# Tuning a helical minibinder against a PEP-CTERM protein

The target was a PEP-CTERM sorting domain-containing protein from Burkholderiales. The site covered several β-strands and their neighbouring loops, with hydrophobic and charged side chains close together.

Target sequence: MKKTIIASLALCGLAATPAFAANFIGSTGGTSIVTDYSGSGLISFDLDLNDTTPVTLSYQLTAADLLSGLDFNAVLRNLTGAGLHQFSFGLGSASFQSLGTVTRSFDTAYTLSSGQGGQRAWISFGSPEYLDVAIGNPLGNAGAQNWVIATNGLNAGDVLTITASVPEPESCVLALLGLAAVGAWARRRPA

The starting minibinder, 65 residues long: GMSMYEFMLEARKKADEGDEEEFEKIEEKYEEKLKELDEDEAEKLKTAFAFVRLQYERKKALASQ

Predicted structure:
Amino acid sequence: MKKTIIASLALCGLAATPAFAANFIGSTGGTSIVTDYSGSGLISFDLDLNDTTPVTLSYQLTAADLLSGLDFNAVLRNLTGAGLHQFSFGLGSASFQSLGTVTRSFDTAYTLSSGQGGQRAWISFGSPEYLDVAIGNPLGNAGAQNWVIATNGLNAGDVLTITASVPEPESCVLALLGLAAVGAWARRRPA
Amino acid sequence: GMSMYEFMLEARKKADEGDEEEFEKIEEKYEEKLKELDEDEAEKLKTAFAFVRLQYERKKALASQ
């Protein structure tokens, strides 16, 4: 009598793992539109700037985001109809570990600065920016380098906020100070 | 003619519309615009349009998933 042996093969299927990425919760501010492109260990978005109201984006971090520094890139799209002289990113409970590249559509002149212990960075455009700006390497350009957010002191489940804003141009501040000085001089009282 | 800035605003708008035929039309206009420009201006337009093309392809790849 022959015994038929039926061997059951247990298949450990590789389930498609969900992307272990910072979870975009949402954004607030004006009429500007955010499109999220974040991935594992990367915060990435397009910001369509329709007005100059500051935009605050919120991301819930995962354990995968904290394995090393958190990469950051973005495309800033100026849809306001006016030239930008500066642009700024502020981090709610984190700081930039390093500032990467900035790539402008036409012009190349810009400077980068940071303050508030690395929690805020400014891009100052050498000529007004009317089009698009790549922050870091969102588009895969050779030679571009992502910015990095320091993850020291962050935990999985923390909410990271990023505030994108258009600071008042320095020339406007100087002009207002000049008008005030002229106004004060012109209003001196005769005795 | 249309300035490089004005052309790039139109190009970005057409690329955002997402239709492959519309993007092909804007590429044809781009090639014609290059013929109007001196070497330095043409190089600037090439850099700017590559940005638009790369962004268009990024959006197209996302839409096809």
């Amino acid at each position: 009598m022959k015994k038929t042996i039926i061997a059951s093969l247990a298949l450990c299927g590789l389930a498609a793992t969900p992307a272990f990425a910072a979870n975009f919760i949402g954004s607030t501010g004006g009429t500007s539109i955010v499109t999220d492109y974040s991935g594992s260990g990367l915060i990435s978005f397009d910001l369509d700037l329709n007005d100059t109201t500051p935009v605050t984006l919120s991301y819930q971090l995962t354990a995968a985001d904290l394995l090393s520094g958190l990469d950051f890139n973005a495309v800033l799209r100026n849809l306001t109809g006016a030239g930008l002289h500066q642009f700024s990113f502020g981090l709610g409970s984190a700081s930039f570990q390093s500032l990467g590249t900035v790539t402008r559509s036409f012009d190349t002149a810009y400077t980068l600065s940071s303050g508030q212990g690395g929690q805020r960075a400014w891009i100052s455009f050498g000529s007004p920016e009317y089009l698009d700006v790549a922050i870091g390497n969102p588009l895969g350009n050779a030679g571009a380098q992502n910015w990095v957010i320091a993850t020291n002191g962050l935990n999985a489940g923390d909410v990271l906020t990023i505030t994108a804003s258009v600071p008042e141009p320095e020339s406007c501040v100087l002009a207002l100070l000049g008008l005030a000085a002229v106004g004060a001089w012109a209003r001196r009282r005769p005795a | 003619g249309m300035s490089m800035y004005e052309f790039m605003l139109e190009a970005r708008k057409k690329a955002d519309e997402g239709d492959e035929e519309e993007f092909e039309k804007i590429e044809e206009k781009y090639e014609e615009k290059l013929k109007e420009l001196d070497e330095d201006e043409a190089e600037k337009l090439k850099t700017a349009f590559a940005f638009v093309r790369l962004q268009y392809e990024r959006k197209k790849a996302l839409a096809s998933q």

Every structure and outcome here came from a model's prediction, not from an experiment. Each variant was built on the best design so far, the incumbent, and compared with it.

## Helix 1 and the middle of helix 3

The first variant combined Tyr5Ser, Ala48Tyr and Phe51Tyr. Tyr5, in binder helix 1, had rested on target Tyr130 and Leu131. In helix 3, Ala48 had touched target Phe106, while Phe51 had covered target Thr103, Asp132, Val133, Ala134 and Leu139. Predicted affinity fell sharply. No reliable complex emerged, so contacts could not show which substitution was responsible.

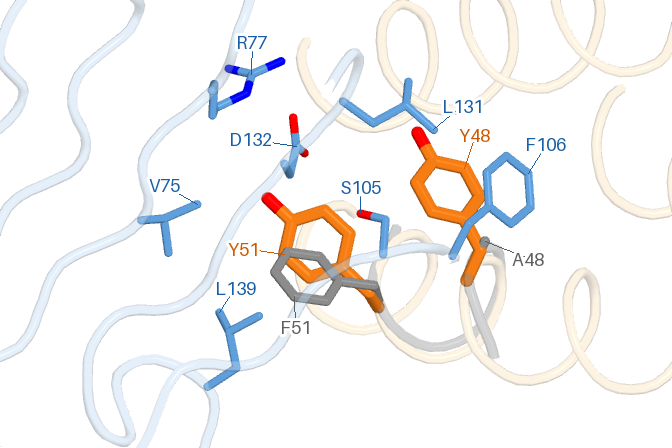
Phe51Tyr and Ala48Tyr are overlaid on the earlier pose near target Phe106, Asp132 and Leu139, with old side chains gray, new ones orange and target residues blue. Here and below, any dashes link polar atoms that lie close in one sampled model; only those that persist from model to model count as bonds in the text.

Next came Tyr5Phe, which removed a hydroxyl beside target Tyr130 and Leu131, and Ala50Lys, at a helix 3 position without a lasting target contact. This variant was more likely to bind, by the model, and became the incumbent. Phe5 kept both neighbours and added target Phe106, which binder Met4 released; Lys50 found no steady partner. A less polar ring may have suited this hydrophobic patch, though neither substitution was tested alone.

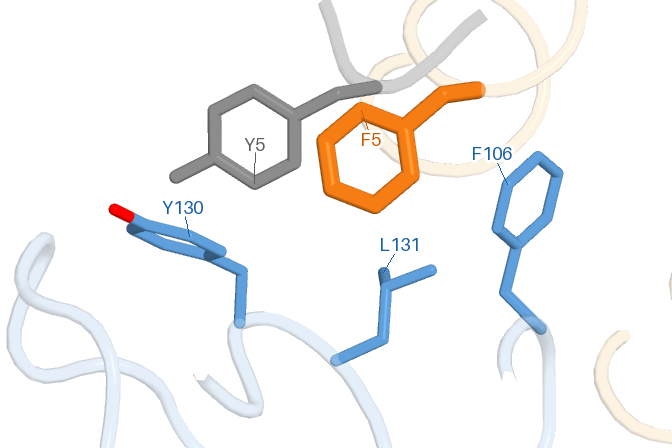
Tyr5Phe is shown beside target Phe106, Tyr130 and Leu131.

Phe5Tyr put the hydroxyl back on the ring touching target Phe106, Tyr130 and Leu131, while Ser64Pro changed a noncontacting residue at the end of helix 3. The pair was expected to reduce affinity and was dropped. Tyr5 kept the same partners, Pro64 gained none, and binder Met4 returned to target Phe106. The contacts did not explain the loss; either the hydroxyl or proline's disruption of the helix could have contributed.

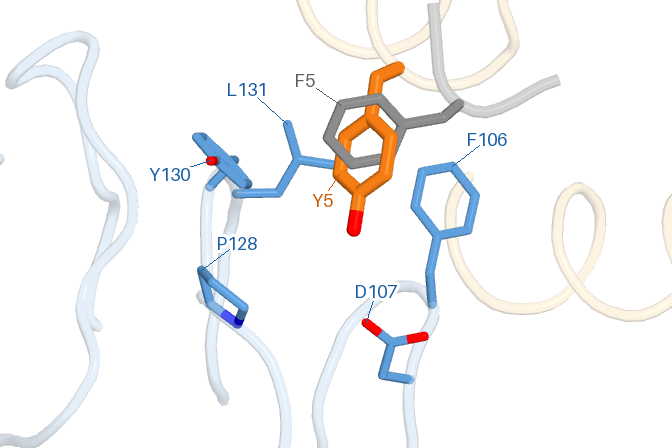
Phe5Tyr appears among target Phe106, Tyr130 and Leu131.

## The charged strands and nearby loops

Another variant carried Arg12Met, Ala48Leu and Arg58Tyr. In helix 1, Arg12 had formed a salt bridge with target Asp132, hydrogen-bonded to the Asn78 backbone and touched Leu79 and Leu131. Ala48 had sat against target Phe106. In helix 3, Arg58 had paired with target Asp46, hydrogen-bonded to Ser44 and the Pro138 backbone, and touched Tyr37 and Leu139. The combination was predicted to be very harmful. It gave no dependable pose, plausibly because both salt bridges were removed together.

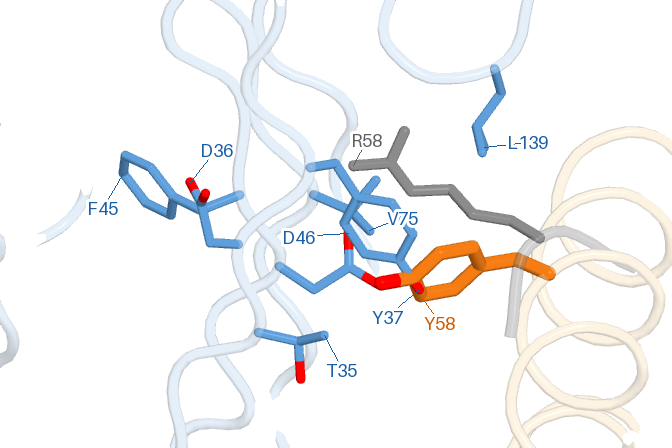
Arg58Tyr is superimposed on the earlier pose near target Tyr37, Asp46 and Leu139.

Gln55Arg changed a single helix 3 residue that had hydrogen-bonded to target Asp46 and leaned on Val75 and Arg77. Predicted affinity rose, and the substitution was carried forward. Arg55 formed salt bridges with target Asp46 and Asp48, which probably outweighed repulsion from target Arg77. Binder Lys50 also reached target Leu139 and Asn141, and binder Lys59 no longer sat near Arg77's like charge, although Arg58 and Leu62 on the same helix gave up some contact.

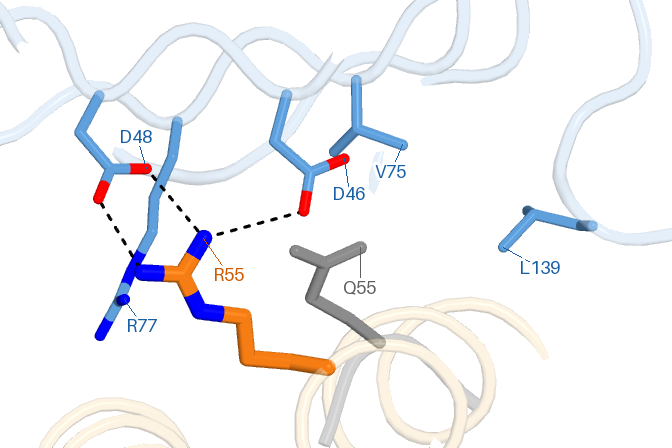
Gln55Arg is drawn with target Asp46, Asp48 and Arg77.

Leu9Lys replaced a helix 1 residue that by then only grazed target Leu131. It was predicted to be harmless but offered no clear gain, so the incumbent stayed. Lys9 had no persistent partner, and binder Arg12 lost its hydrogen bond to target Asn78. Apparently neither contact contributed much.

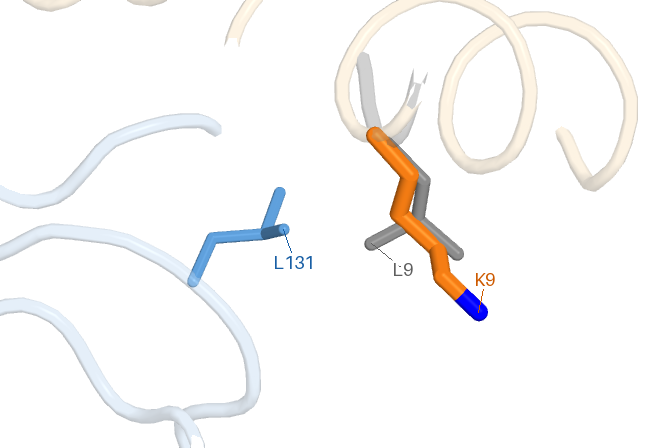
Leu9Lys is shown next to target Leu131.

## The centre of the site and its flanks

Phe51Tyr was then paired with Arg55Tyr. Phe51 had spread across the target strands, including Val75, Thr103, Val133 and Ala134, while Arg55 had bridged target Asp46 and Asp48. By the model, this variant was far less likely to bind. Tyr51 hydrogen-bonded to target Thr103 and Asn141 but left Val75 and Val133, among others, and Tyr55 hydrogen-bonded to target Arg77. The new bonds seemingly could not repay the lost packing and salt bridges.

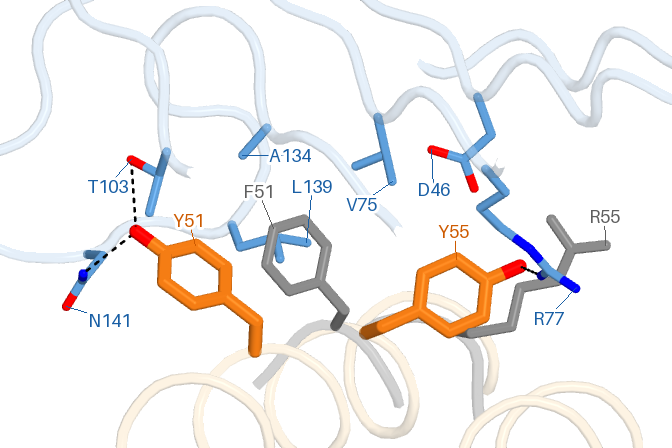
Phe51Tyr and Arg55Tyr appear with target Asp46, Arg77, Thr103 and Asn141.

Arg12Thr shortened the side chain engaging target Asp132, Asn78 and Leu131, while Leu45Arg changed a helix 3 residue lying on target Phe106. Predicted affinity fell steeply. Thr12 merely brushed target Arg77. Arg45 still touched target Phe106, but binder Met4 and Met8 no longer did. The missing salt bridge, the new charge in a hydrophobic patch, or both could have been responsible.

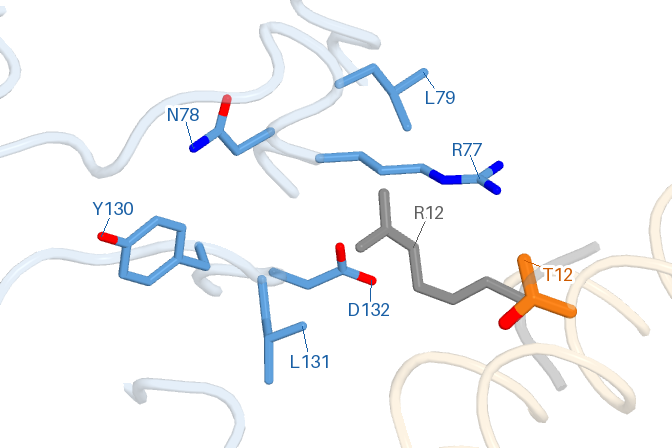
Arg12Thr is shown near target Arg77, Asn78, Leu131 and Asp132.

Farther along helix 3 came Arg58Tyr and Leu62Ile. Arg58 had lain against target Tyr37 while pairing with Asp46, and Leu62 had skimmed target Thr35 and Tyr37. These substitutions were expected to reduce affinity greatly. The binder could not be placed with confidence, but the lost charge seemed a likelier cause than the change at the periphery.

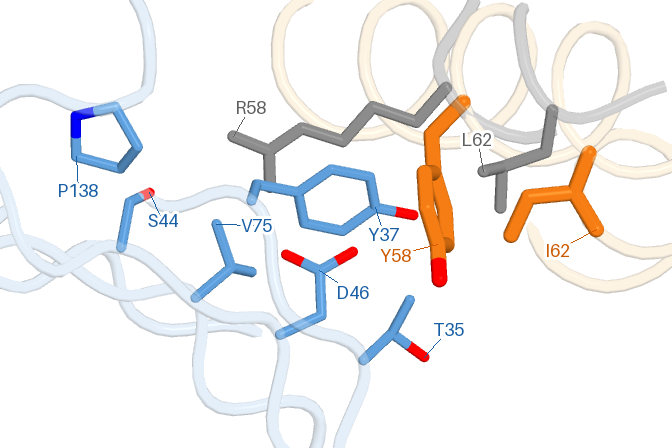
Arg58Tyr and Leu62Ile are overlaid on the earlier pose beside target Thr35, Tyr37 and Asp46.

Arg12Asn and Phe51Trp altered both the partner of target Asp132 and the ring covering the central strands. Together they were predicted to be strongly harmful. Asn12 hydrogen-bonded to target Asp132 and made a backbone hydrogen bond with Arg77. Trp51 retained target Thr103, Ser105, Ala134 and Leu139 but missed Val75 and Val133. The larger ring may have fitted less well, and a neutral amide could not supply a salt bridge.

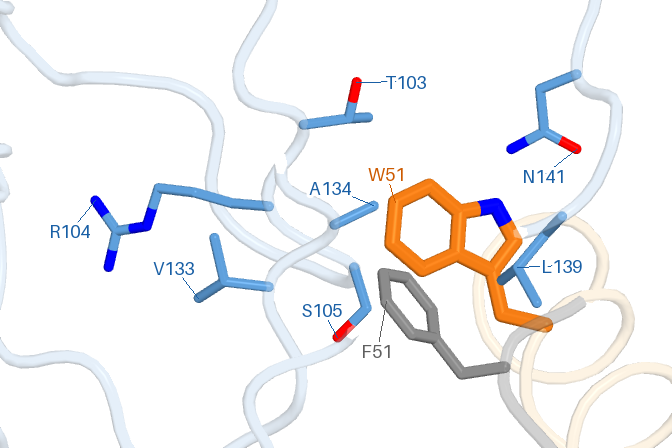
Phe51Trp is drawn among target Thr103, Ser105, Ala134 and Leu139.

Arg12Asn appeared again with Phe51Pro and Leu62Ile, replacing residues that had met target Asp132, the central strands and, faintly, Tyr37. Binding became much less likely, by the model, and no trustworthy pose was found. Proline removed the aromatic surface and may also have distorted helix 3, though its share of the loss was unknown.

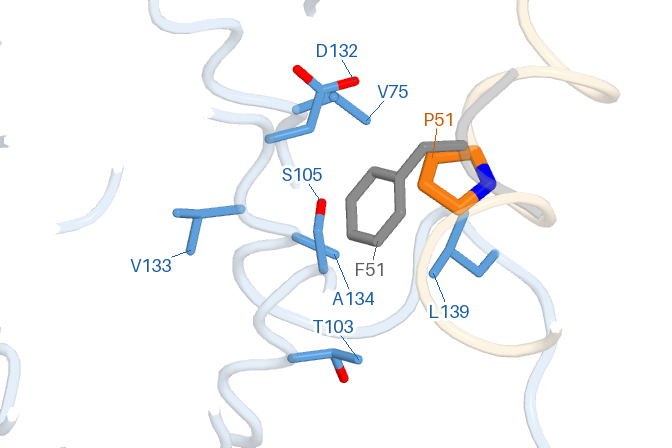
Phe51Pro is laid onto the earlier pose over target Val75, Val133, Ala134 and Leu139.

Arg12Phe and Phe51Leu placed a ring at the position paired with target Asp132 and an aliphatic side chain at the one covering the strands. A large fall in predicted affinity followed. Phe12 lay against target Arg77, Leu131 and Asp132, with no charge to offer the carboxylate. Leu51 reached only target Ser105, Asp132 and Leu139, suggesting that it was too small for the patch.

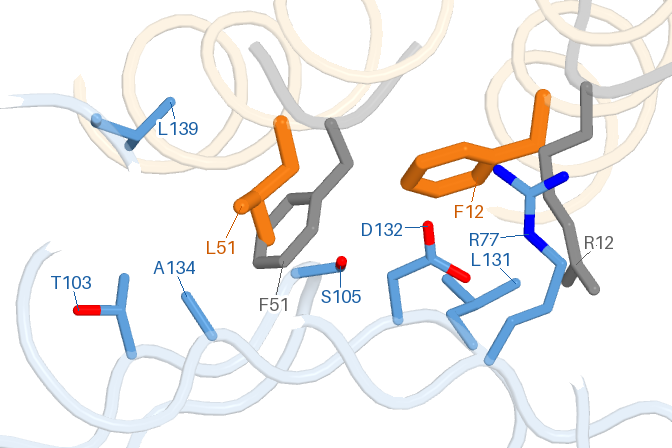
Phe51Leu and Arg12Phe are shown with target Arg77, Ser105, Asp132 and Leu139.

Arg58Phe, on its own, replaced the residue touching target Tyr37 and Asp46. It was predicted to be severely harmful. Phe58 still met Tyr37, but the salt bridge vanished, and binder Leu45, Ala48 and Lys50 lost packing contacts. This isolated the value of Arg58 and suggested that its charge mattered, consistent with both variants containing Arg58Tyr.

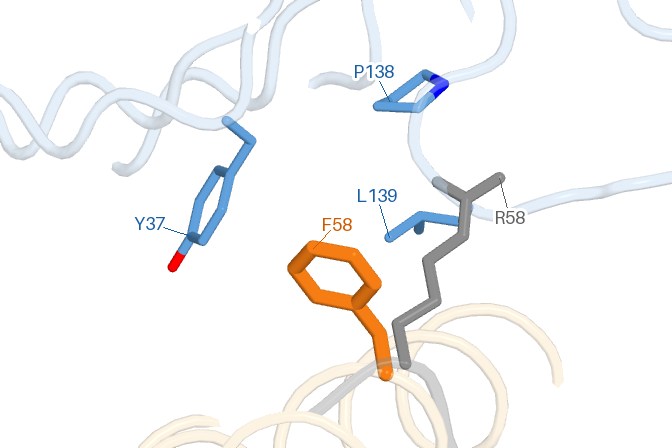
Arg58Phe appears near target Tyr37, Pro138 and Leu139, with the old binder laid onto the new pose.

## Around the target's Phe106 and Leu139 loops

Met8Ile changed a helix 1 residue resting on target Phe106. With it came Glu17Lys in helix 1 and Glu28Lys in helix 2, both at positions without stable target contacts. The set was expected to enhance affinity and gave a new incumbent. Ile8 stayed on target Phe106 and binder Phe5 rejoined it, as binder Leu45 let go and Arg12 lost target Asn78 and Leu131. Neither lysine engaged the target. Altered packing or a more positive overall charge might have helped, but the contacts did not settle it.

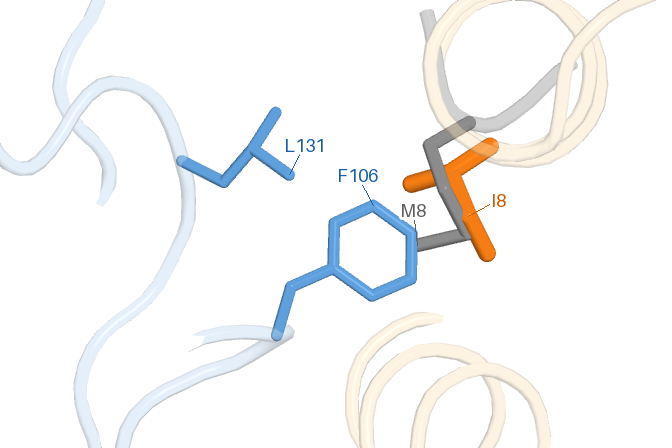
Met8Ile is shown beside target Phe106 and Leu131.

Phe51Arg, Glu57Phe and Arg58Ala replaced, respectively, the ring on the central strands, a noncontacting helix 3 residue and a partner of target Asp46 and Tyr37. Predicted affinity fell heavily. No convincing complex was available to inspect, but putting a charge on a largely hydrophobic patch while deleting a salt bridge offered a plausible explanation.

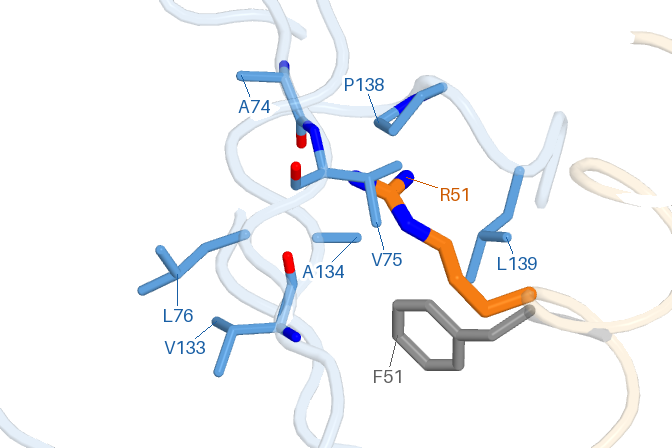
Phe51Arg is superimposed on the earlier pose near target Val75, Val133, Ala134 and Leu139.

Phe5Asn was combined with Leu54Phe and Glu57Val. Phe5 had touched target Phe106, Tyr130 and Leu131; Leu54, in helix 3, had touched target Pro138 and Leu139; Glu57 had no regular partner. The variant was far less likely to bind, by the model. Asn5 scarcely reached target Phe106 and Leu131, Phe54 added target Val75, and Val57 stayed out of contact. Binder Arg55 lost its bridge to target Asp46. Lost aromatic packing at position 5 or crowding from Phe54 could have accounted for the result.

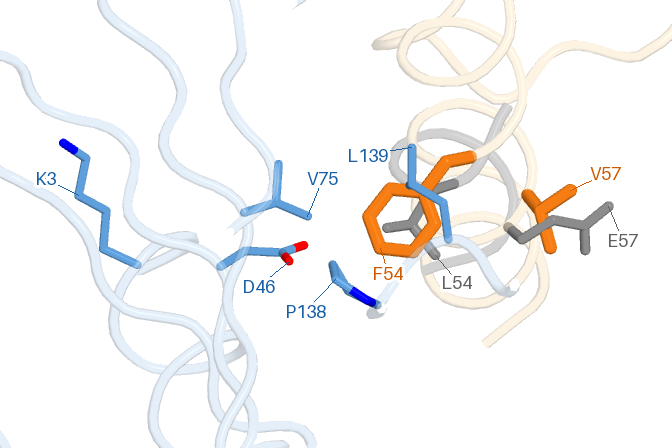
Leu54Phe and Glu57Val are drawn with target Asp46, Val75, Pro138 and Leu139.

## The whole interface

The best design carried Tyr5Phe, Met8Ile, Glu17Lys, Glu28Lys, Ala50Lys and Gln55Arg. By the model, it was far more likely to bind than the starting design, and its interface was predicted with confidence.

Its sequence: GMSMFEFILEARKKADKGDEEEFEKIEKKYEEKLKELDEDEAEKLKTAFKFVRLRYERKKALASQ

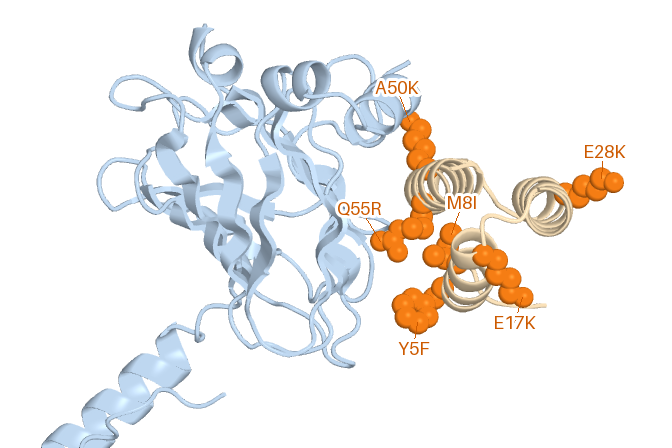
The final complex is shown with the target pale blue, the binder pale orange and side chains that differ from the start as orange spheres.

The predictions favored a hydrophobic centre flanked by arginines. Binder Phe51 covered target Val75, Val133, Ala134 and Leu139, with binder Leu54 alongside. Arg55 paired with target Asp46 and Asp48, and Arg58 with target Asp46; single substitutions supported both. Binder Arg12 and Asp16 supplied opposite charges for target Asp132 and Arg77. Around target Phe106, the preferred design placed nonpolar side chains: Met4, Phe5, Ile8 and a small Ala48. Binder position 9 tolerated lysine.

The predictions argued against trading the arginines at 12, 55 and 58 for neutral residues, putting a small polar residue at 5, or adding bulk at 48. Every replacement of Phe51, even by another aromatic, also accompanied a large predicted loss. Apart from those at 55 and 58, these cautions rested on combined substitutions. Overall, the model preferred phenylalanine on the hydrophobic patches and long, positive side chains reaching the target's aspartates.